Target, a region 4 type 2 domain-containing protein of the RNA polymerase sigma factor 70 family, from Alphaproteobacteria (possibly one domain of it): MKWHHSLSRAYWLWIRVKRYPQYARRLGADPPVLDQLDLAMDLLWPFARRVFLMHRVDELPYGVIAIAVDVDVATVERCVADALWSVRMVRREFE

Starting design, an antibody Fv with a heavy chain (VH) and a light chain (VL): VH: QVQLQQPGAELVQPGTSVRLSCKASGYNINLYRMHWVKQRPGQGLEWIGEIVSLLGNINYNEKFKTKATLTVDKSSSTAYMQLSSLTSEDSAVYYCTRIGYSEEYSNYWGQGTLVTVSA VL: DIQMTQSPASLSASVGETVTITCRASGNIGDDLAWYQQKQGKSPQLLVYNADFLADGVPSRFSGSESGTQYSLKINSLQPEDFGSYYCQHDFYFPYTFGSGTKLELK

The predicted pose of the binder on its target:
Amino acid sequence: MKWHHSLSRAYWLWIRVKRYPQYARRLGADPPVLDQLDLAMDLLWPFARRVFLMHRVDELPYGVIAIAVDVDVATVERCVADALWSVRMVRREFE
Amino acid sequence: QVQLQQPGAELVQPGTSVRLSCKASGYNINLYRMHWVKQRPGQGLEWIGEIVSLLGNINYNEKFKTKATLTVDKSSSTAYMQLSSLTSEDSAVYYCTRIGYSEEYSNYWGQGTLVTVSA
Amino acid sequence: DIQMTQSPASLSASVGETVTITCRASGNIGDDLAWYQQKQGKSPQLLVYNADFLADGVPSRFSGSESGTQYSLKINSLQPEDFGSYYCQHDFYFPYTFGSGTKLELK
């Protein structure tokens, strides 16, 4: 299976409007919530971003992701934690 | 215009430490990943590690985990790499390079710092 | 760690020839591969990212391609300014290893 950085980013950008409208409501006139989520994903190292999008967008369980990208489940868990940390830190930067 | 400014050379003694600087201008250093790369004379490139200042995330090549320490000073917009316990194997050119995914096809490199370790 | 086996180590060619440089990954990296050019005494410069996308300002005579775990950089109609070293690098999972390099020398 071939993992495409650009495909995951394009898909993520398209559905972030559909999946995370609550962030848009909270940020108002500052950079739009979609831009902040995009930045949070950009700051992630590529593997973690891919894992996070597989989990959140493709709705795959951690075990399936671990097999697909050939790592242990603990690594998948760390990638998701890194993504949530990135979202939190970007949000804090613009508060 | 994005620039990464590095000193041209450092001459250091074995067993000491050196801190290499990479001054970023034209962008917010806090919002991009910074990588460091080693190139020994006449040899290829080795990835040392990456730092994302906003996240506090640092990923090292295991080969360099005890050799190199990456930091960022946001107020001076400067990334640093400290090399410890210097030996002749550390004599090399060290580059800093910026990678950002919103600009996936843009990649900026410092001019490199030549570190020479000699007694 | 994923290793990148790059070949050839050196290559001599004439202006106007077409050359191909290859890298083989020891594991699956998808399209997470970049090609760099390094002219003597200078920093590396990005040529290709995500296996087959040209970086800004790179002439169209350069192209990247992939087949399985093999990745190729092709330079059509070689020009004198193409002299230098070429490196692949993956960014699938750290460490982001480079190929050993290919020195392209003009005959």

Structures and outcomes alike were computed, not measured: a model predicted each interface and judged how well it should bind. Antibody residues carry the prefix H: or L: and are numbered sequentially along each chain shown; residues without a prefix belong to the target.

The site was largely helical. Leu39 and Leu43 offered a greasy ridge, continued by Trp85, Met89 and Val90 on another helix, with Trp45 and Phe47 beside it. Charge surrounded these residues: acidic Asp38, Asp42 and Glu93, and basic Arg9, Arg16, Arg49 and Arg50.

In the starting design, H:Leu31 lay against Leu39, while H:Val52, H:Leu54 and H:Leu55 covered Leu43, the two leucines also reaching the Trp85 to Glu93 helix. The side chain of H:Arg33 hydrogen-bonded to the backbone of Asp42 and Leu44. H:Tyr101 and H:Ser102 met Asp42. On the light chain, L:Asp32 formed a salt bridge with Arg50, and L:Phe92, L:Tyr93 and L:Phe94 met the aromatic residues.

## Variant 1: H:30, H:104 and L:93

The changes were H:asparagine 30 to lysine, H:glutamate 104 to tyrosine and L:tyrosine 93 to tryptophan. H:Asn30 grazed Glu93, H:Glu104 had no steady contact, and L:Tyr93 lay on Trp45 and Phe47. The calculation disfavored the trio, so the starting design remained the running best. H:Lys30 gained a salt bridge with Glu93 and H:Tyr104 met Arg16, but L:Trp93 kept only Trp45. Lost contact with Phe47 may have contributed; the three effects cannot be separated.

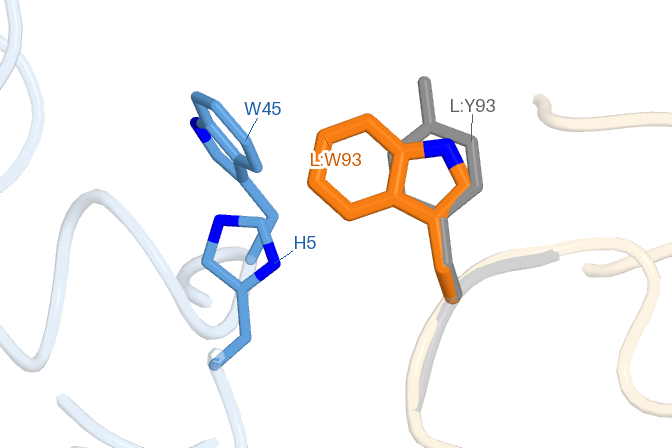
Close-up of L:tyrosine 93 to tryptophan near target His5 and Trp45, with the old side chain gray, the new one orange and the target's residues blue. Throughout, dashed lines are the polar contacts of just the one model drawn; a bond that most other predictions lack is treated as absent in the text.

## Variant 2: H:30, L:31 and L:93

Here H:asparagine 30 became tyrosine, L:aspartate 31 became serine and L:tyrosine 93 became valine. The old residues grazed Glu93, grazed His4 and His5, and lay on Trp45 and Phe47, respectively. This combination too was disfavored by the calculation and was not carried forward. H:Tyr30 still only grazed Glu93, while L:Ser31 and L:Val93 had no steady contact. Valine is smaller than tyrosine and has no ring, which probably cost the aromatic contacts, though no single change can be blamed.

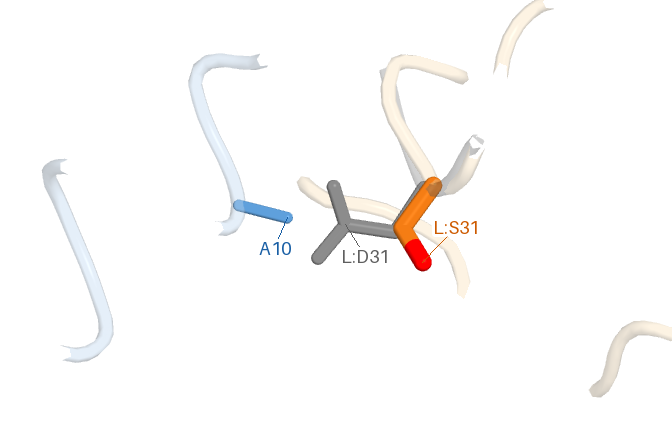
Close-up of L:aspartate 31 to serine, with target Ala10 drawn.

## Variant 3: H:52, H:55 and L:53

This variant combined H:valine 52 to alanine, H:leucine 55 to glycine and L:phenylalanine 53 to tryptophan. H:Val52 covered Leu43; H:Leu55 covered Leu43, Trp85, Ser86 and Met89 and made a backbone hydrogen bond to Trp85; L:Phe53 had no steady contact. The calculation was indifferent, and the running best stayed. H:Ala52 lost its contact, and H:Gly55 kept only the backbone bond. H:Arg33 shifted onto Leu43 and Trp45, which may have made up for the smaller side chains.

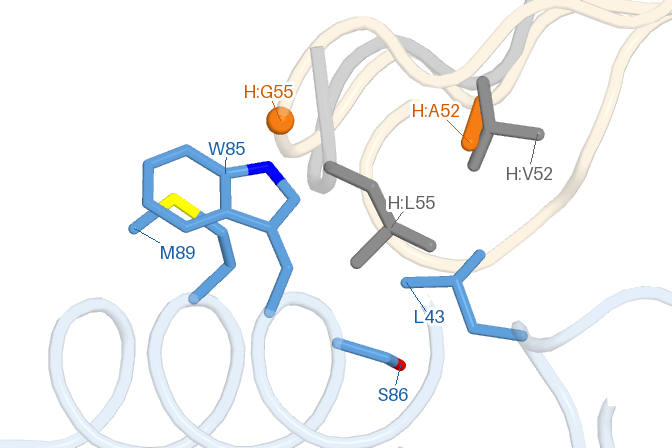
Close-up of H:valine 52 to alanine and H:leucine 55 to glycine, with target Leu43, Trp85, Ser86 and Met89.

## Variant 4: H:31

A single change was made, H:leucine 31 to proline, at a position that covered Leu39. It was disfavored by the calculation, and leucine was retained. H:Pro31 had no steady contact. H:Tyr32 took over Leu39, and L:Asp31 and L:Asn50 reached Arg9, but L:Tyr93 lost Phe47 and L:Phe94 lost Trp45. Proline restricts the backbone, so it may have disturbed the loop.

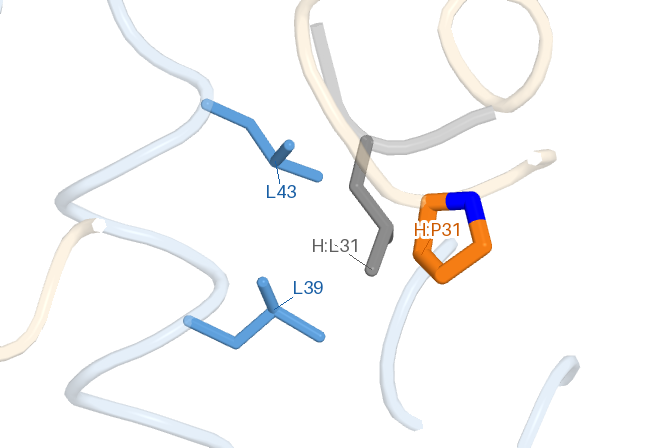
Close-up of H:leucine 31 to proline, with target Leu39 and Leu43.

## Variant 5: H:54, H:55 and L:91

The changes were H:leucine 54 to aspartate, H:leucine 55 to proline and L:aspartate 91 to leucine. H:Leu54 covered Leu43, Met89, Val90 and Glu93; H:Leu55 held its neighboring contacts and its backbone bond to Trp85; L:Asp91 grazed Pro46. The set was strongly disfavored by the calculation and was dropped. The model gave no trustworthy arrangement, so new contacts cannot be described. Aspartate would bring negative charge to a greasy surface beside Glu93, a plausible part of the problem.

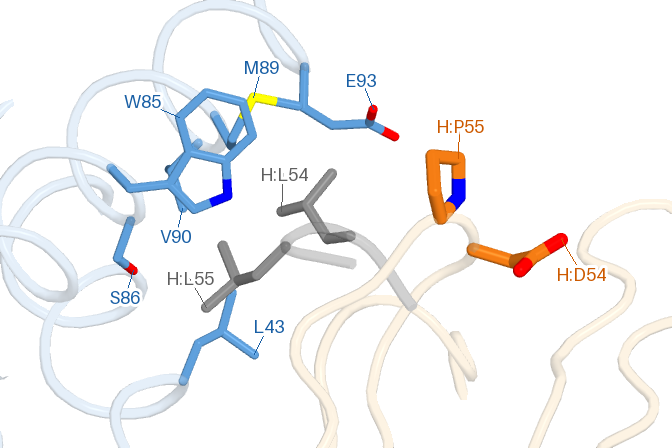
Close-up of H:leucine 54 to aspartate and H:leucine 55 to proline, with target Leu43, Trp85, Ser86, Met89, Val90 and Glu93.

## Variant 6: H:50, H:101 and L:91

H:glutamate 50 was changed to leucine, H:tyrosine 101 to glutamine and L:aspartate 91 to leucine. H:Glu50 grazed Trp45, H:Tyr101 lay on Asp42 and Arg49, and L:Asp91 grazed Pro46. Strongly disfavored by the calculation, the variant left the running best untouched. Again no reliable pose emerged. Two acidic residues had given way to leucine opposite a surface rich in arginine, which may have hurt, but the shares of the three changes are unknown.

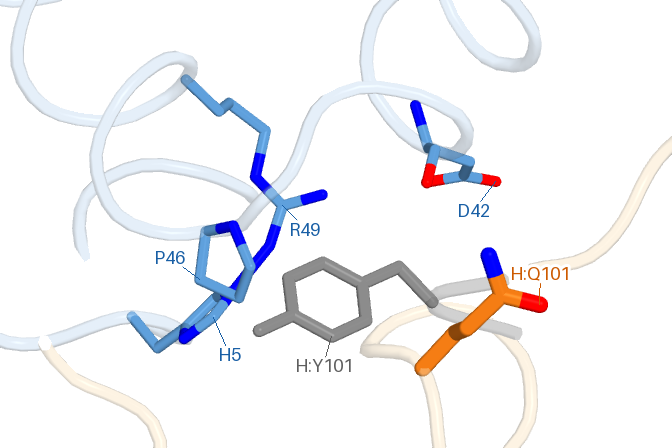
Close-up of H:tyrosine 101 to glutamine, with target His5, Asp42, Pro46 and Arg49.

## Variant 7: H:54, L:92 and L:93

This time H:leucine 54 went to phenylalanine, L:phenylalanine 92 to valine and L:tyrosine 93 to tryptophan. H:Leu54 filled the surface between Leu43 and Glu93, L:Phe92 met Trp3, Phe47 and Arg50, and L:Tyr93 met Trp45 and Phe47. The calculation strongly disfavored the combination; none of it was kept. With no dependable pose, the cause stays open. Valine at L:92 is smaller and lacks a ring, so weaker contact with the aromatic residues is one possibility.

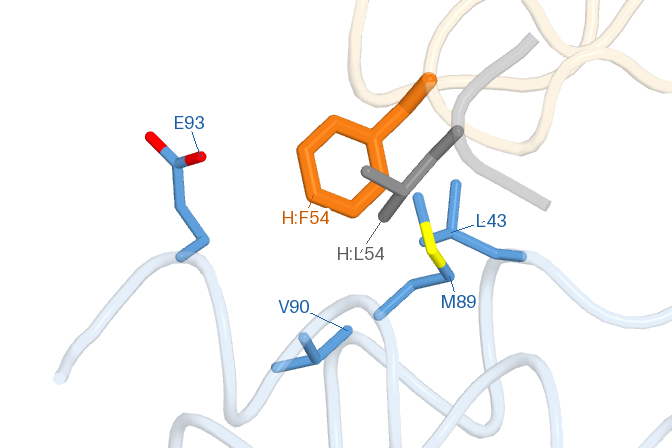
Close-up of H:leucine 54 to phenylalanine, with target Leu43, Met89, Val90 and Glu93.

## Variant 8: H:31, H:32 and H:33

Three neighbors changed: H:leucine 31 to lysine, H:tyrosine 32 to glycine and H:arginine 33 to lysine. They had covered Leu39, grazed Leu43, and hydrogen-bonded to the backbone of Asp42 and Leu44, the arginine sitting near like-charged Arg49. Neither favored nor disfavored by the calculation, the variant was set aside. H:Lys31 met Leu39 and Phe94, and H:Lys33 kept both hydrogen bonds while adding contact with Leu43. Lysine shares arginine's charge and bonding ability, which probably explains the small effect there.

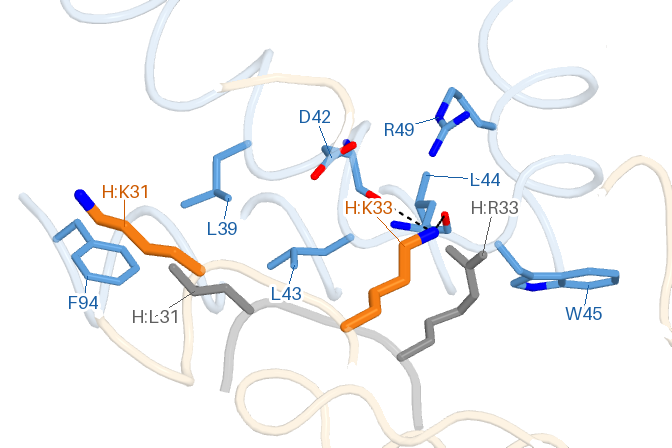
Close-up of H:leucine 31 to lysine and H:arginine 33 to lysine, with target Leu39, Asp42, Leu43, Leu44, Trp45, Arg49 and Phe94.

## Variant 9: H:31, H:55 and L:31

H:leucine 31 and H:leucine 55 both became arginine, and L:aspartate 31 became serine. The leucines covered Leu39 and the Leu43 to Met89 surface; the aspartate grazed His4 and His5. The outcome was disfavored by the calculation, and the running best was unchanged. H:Arg31 stayed on Leu39. H:Arg55 formed a salt bridge with Asp82 but gave up Leu43, Trp85 and its backbone bond. Placing a charge on this greasy surface may have cost more than the salt bridge returned.

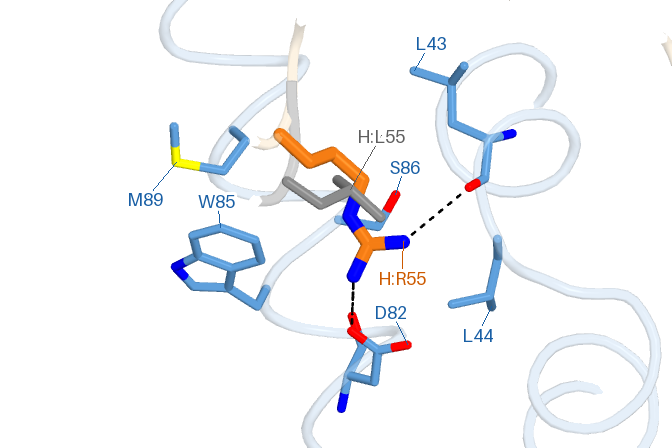
Close-up of H:leucine 55 to arginine, with target Leu43, Leu44, Asp82, Trp85, Ser86 and Met89.

## Variant 10: H:31

The only change was H:leucine 31 to methionine, replacing the side chain that covered Leu39. The calculation saw no real difference, and leucine stayed. H:Met31 kept Leu39 and also touched Glu93 and Phe94. The two side chains are similar in size and greasiness, which likely explains the result.

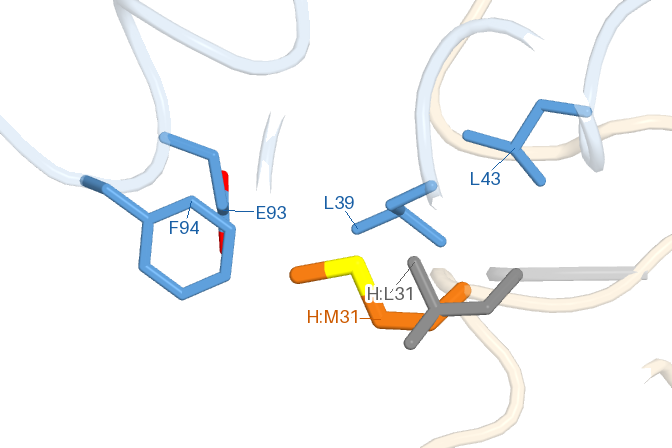
Close-up of H:leucine 31 to methionine, with target Leu39, Leu43, Glu93 and Phe94.

## Variant 11: H:31, L:30 and L:94

The changes were H:leucine 31 to asparagine, L:glycine 30 to alanine and L:phenylalanine 94 to methionine. These positions met Leu39, grazed Trp3 and covered Trp45. Overall the variant was neutral in the calculation and was not adopted. H:Asn31 kept Leu39, L:Ala30 gained Leu7 and L:Met94 kept Trp45. Methionine is greasy like phenylalanine, so it could plausibly stand in for it beside the tryptophan.

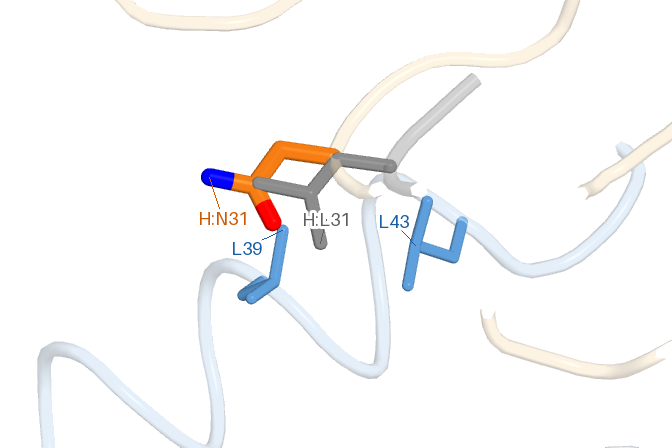
Close-up of H:leucine 31 to asparagine, with target Leu39 and Leu43.

## Variant 12: L:30, L:32 and L:94

All three changes fell on the light chain: L:glycine 30 to asparagine, L:aspartate 32 to asparagine and L:phenylalanine 94 to threonine. The glycine grazed Trp3, the aspartate held a salt bridge with Arg50, and the phenylalanine covered Trp45. The calculation disfavored them together, and they were discarded. L:Asn30 hydrogen-bonded to Ser8, but L:Asn32 and L:Thr94 had no steady contact. Asparagine carries no charge to pair with Arg50, a likely contributor.

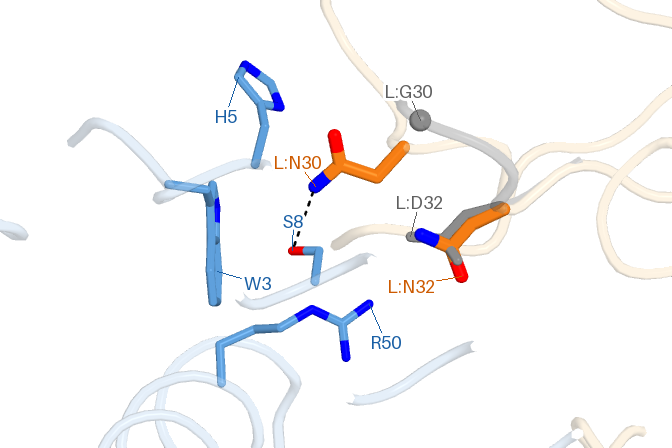
Close-up of L:glycine 30 to asparagine and L:aspartate 32 to asparagine, with target Trp3, His5, Ser8 and Arg50.

## Variant 13: H:54, H:102 and L:31

H:leucine 54 was cut to alanine, H:serine 102 became valine and L:aspartate 31 became histidine. The leucine covered Leu43, Met89, Val90 and Glu93, the serine made a backbone hydrogen bond to Asp42, and the aspartate grazed His4 and His5. This was strongly disfavored by the calculation, leaving the running best in place. No pose could be trusted. Alanine is much smaller than leucine and may have left the greasy surface poorly covered, but the changes were not tested apart.

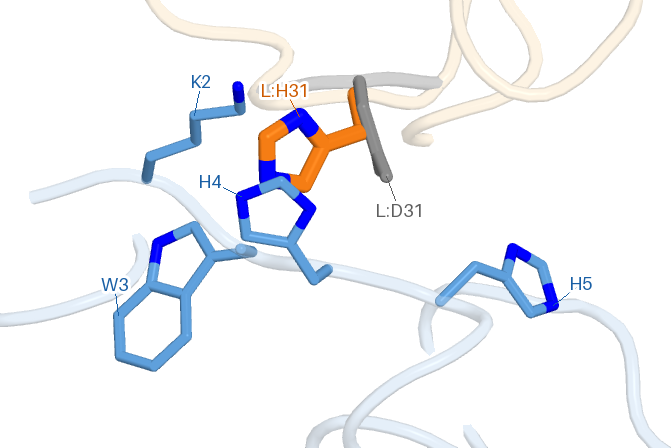
Close-up of L:aspartate 31 to histidine, with target Lys2, Trp3, His4 and His5.

## Variant 14: H:33, H:55 and L:53

The variant carried H:arginine 33 to isoleucine, H:leucine 55 to tyrosine and L:phenylalanine 53 to methionine. H:Arg33 held the backbone of Asp42 and Leu44 near Arg49, H:Leu55 covered Leu43 and the Trp85 helix, and L:Phe53 had no steady contact. It came out level in the calculation, so nothing was carried forward. H:Ile33 lay on Leu43, and H:Tyr55 kept Trp85, Ser86 and Met89 with a hydrogen bond to Ser86. New greasy contact with Leu43 may have offset the lost hydrogen bonds of H:Arg33.

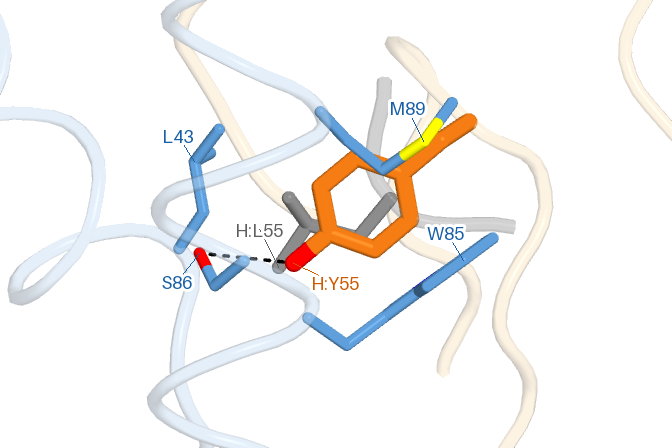
Close-up of H:leucine 55 to tyrosine, with target Leu43, Trp85, Ser86 and Met89.

## Variant 15: H:52, H:102 and L:31

Changed together were H:valine 52 to tyrosine, H:serine 102 to arginine and L:aspartate 31 to glycine. The valine covered Leu43, the serine's backbone bonded to Asp42, and the aspartate grazed the two histidines. The calculation strongly disfavored the variant, and the running best held. The pose was again unreliable. Tyrosine is far bulkier than valine and may not have fitted against Leu43, though the other changes could equally be involved.

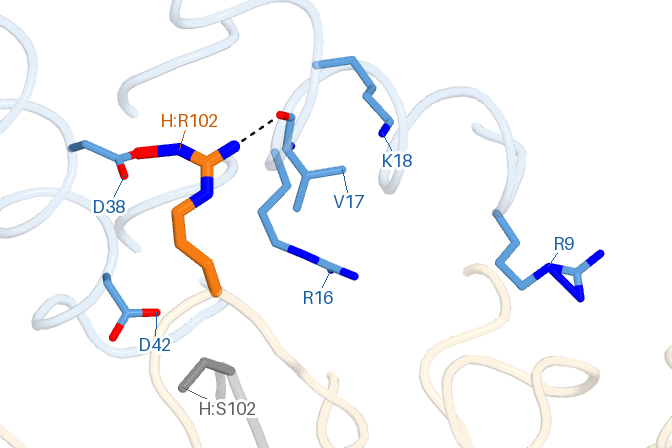
Close-up of H:serine 102 to arginine, with target Arg9, Arg16, Val17, Lys18, Asp38 and Asp42.

## Variant 16: H:101, H:104 and L:93

H:tyrosine 101 was changed to arginine, H:glutamate 104 to aspartate and L:tyrosine 93 to tryptophan. The first lay on Asp42 and Arg49, the second had no steady contact, and the third lay on Trp45 and Phe47. Favored by the calculation, all three were carried forward as the new running best. H:Arg101 met Leu39 and Asp42, L:Trp93 kept its partners and added Thr75, and H:Asp104 still had no steady contact. A positive charge beside acidic Asp42 is a likely help, but the credit is shared.

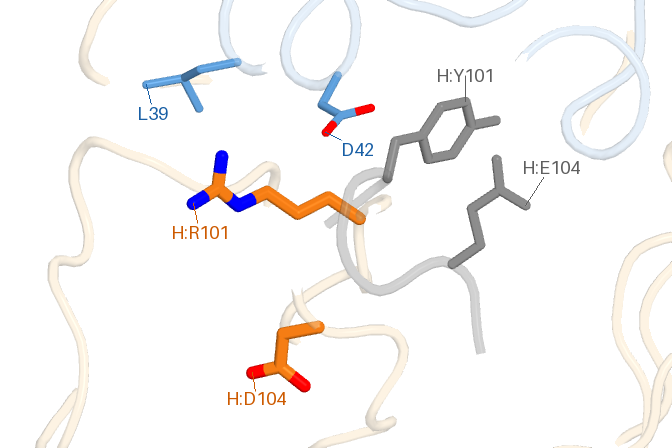
Close-up of H:tyrosine 101 to arginine and H:glutamate 104 to aspartate, with target Leu39 and Asp42.

## Variant 17: H:30, H:57 and H:102

Built on that design, this variant had H:asparagine 30 to lysine, H:asparagine 57 to serine and H:serine 102 to lysine. H:Asn30 grazed Leu43 and Glu93, H:Asn57 grazed Trp85, and H:Ser102 hydrogen-bonded to Asp42 through both backbone and side chain. The calculation favored the set, which became the running best. H:Lys30 formed a salt bridge with Glu93 and H:Lys102 one with Asp38, despite lying near Arg16; H:Ser57 had no steady contact. The two new charge pairings probably helped.

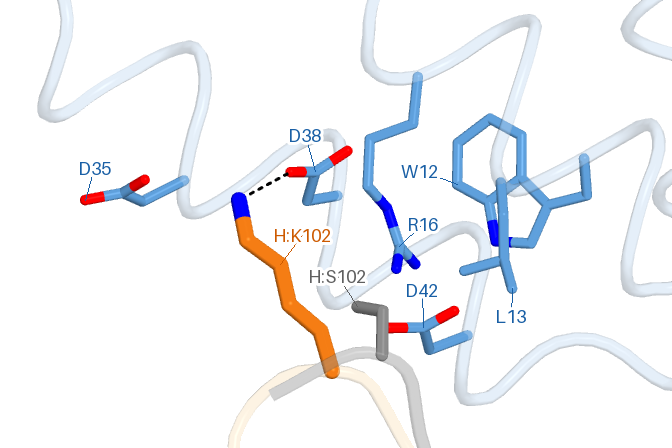
Close-up of H:serine 102 to lysine, with target Trp12, Leu13, Arg16, Asp35, Asp38 and Asp42.

## Variant 18: H:107

One change was added to the running best: H:asparagine 107 to aspartate, at a position with no steady target contact. It was favored by the calculation and carried forward. H:Asp107 itself still touched nothing on the target. Elsewhere, H:Glu103 gained a backbone hydrogen bond to Arg9 and L:Asn50 a side-chain one, while H:Tyr105 left Arg9. The contacts do not explain the gain directly; an extra negative charge facing an arginine-rich target may help from a distance.

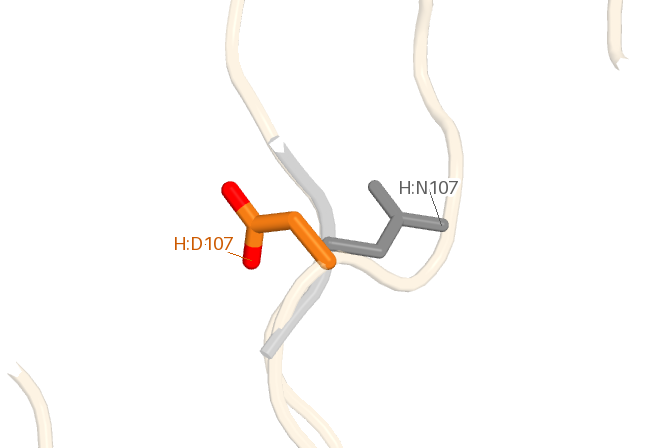
Close-up of H:asparagine 107 to aspartate, with no target residue close enough to be drawn.

## The overall best

The last variant was the best overall, strongly favored by the calculation over the starting design. Its sequence is: VH: QVQLQQPGAELVQPGTSVRLSCKASGYNIKLYRMHWVKQRPGQGLEWIGEIVSLLGSINYNEKFKTKATLTVDKSSSTAYMQLSSLTSEDSAVYYCTRIGRKEDYSDYWGQGTLVTVSA VL: DIQMTQSPASLSASVGETVTITCRASGNIGDDLAWYQQKQGKSPQLLVYNADFLADGVPSRFSGSESGTQYSLKINSLQPEDFGSYYCQHDFWFPYTFGSGTKLELK

In its predicted interface, H:Arg101 paired with Asp42, H:Lys102 with Asp38 and H:Lys30 with Glu93. H:Asp104, without contact when introduced, now bridged Arg9 and Arg49.

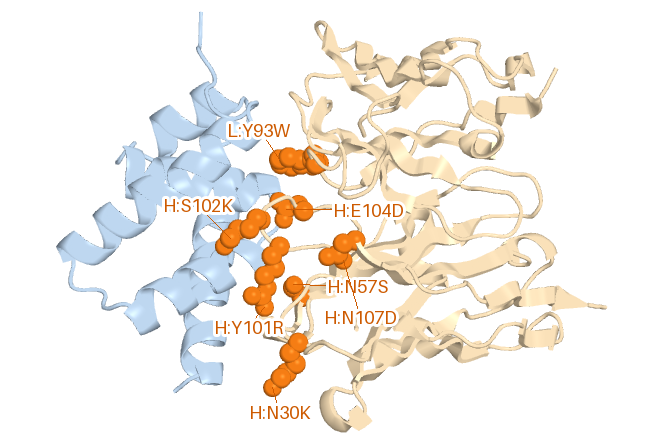
The whole final complex, target pale blue and binder pale orange, with the side chains that differ from the start as orange spheres.

## What this target wants from a binder

The predictions favor a greasy center with charges matched around it. H:Leu54, against Leu43, Met89 and Val90, looks the least replaceable: aspartate, phenylalanine and alanine all appeared in strongly disfavored variants, though never alone. H:52 accepted alanine in a neutral variant, but tyrosine came with a strongly disfavored one. H:55 accepted glycine or tyrosine in neutral company; arginine and proline fared worse in theirs. H:31 is forgiving, methionine being neutral on its own, but proline alone was disfavored. H:33 tolerated lysine or isoleucine in neutral sets.

Around that center, the predictions favor positive side chains at H:30, H:101 and H:102, facing Glu93, Asp42 and Asp38. Context matters: lysine at H:30 also appeared in a disfavored set, and arginine at H:102 in a strongly disfavored one.

Toward Arg9, Arg49 and Arg50, acidic side chains are the better choice, at H:104, L:31, L:32 and L:91. Every variant that neutralized one of the three light-chain aspartates was disfavored, always alongside other changes.

Beside Trp45 and Phe47, the predictions favor large, greasy side chains at L:92, L:93 and L:94. Tryptophan at L:93 belongs to the best design yet also appeared in disfavored sets, so it depends on its surroundings; valine there, valine at L:92 and threonine at L:94 came only with disfavored outcomes. What to avoid, then, is charge on the leucine ridge, small or polar residues facing the aromatics, and loss of acids opposite the arginines.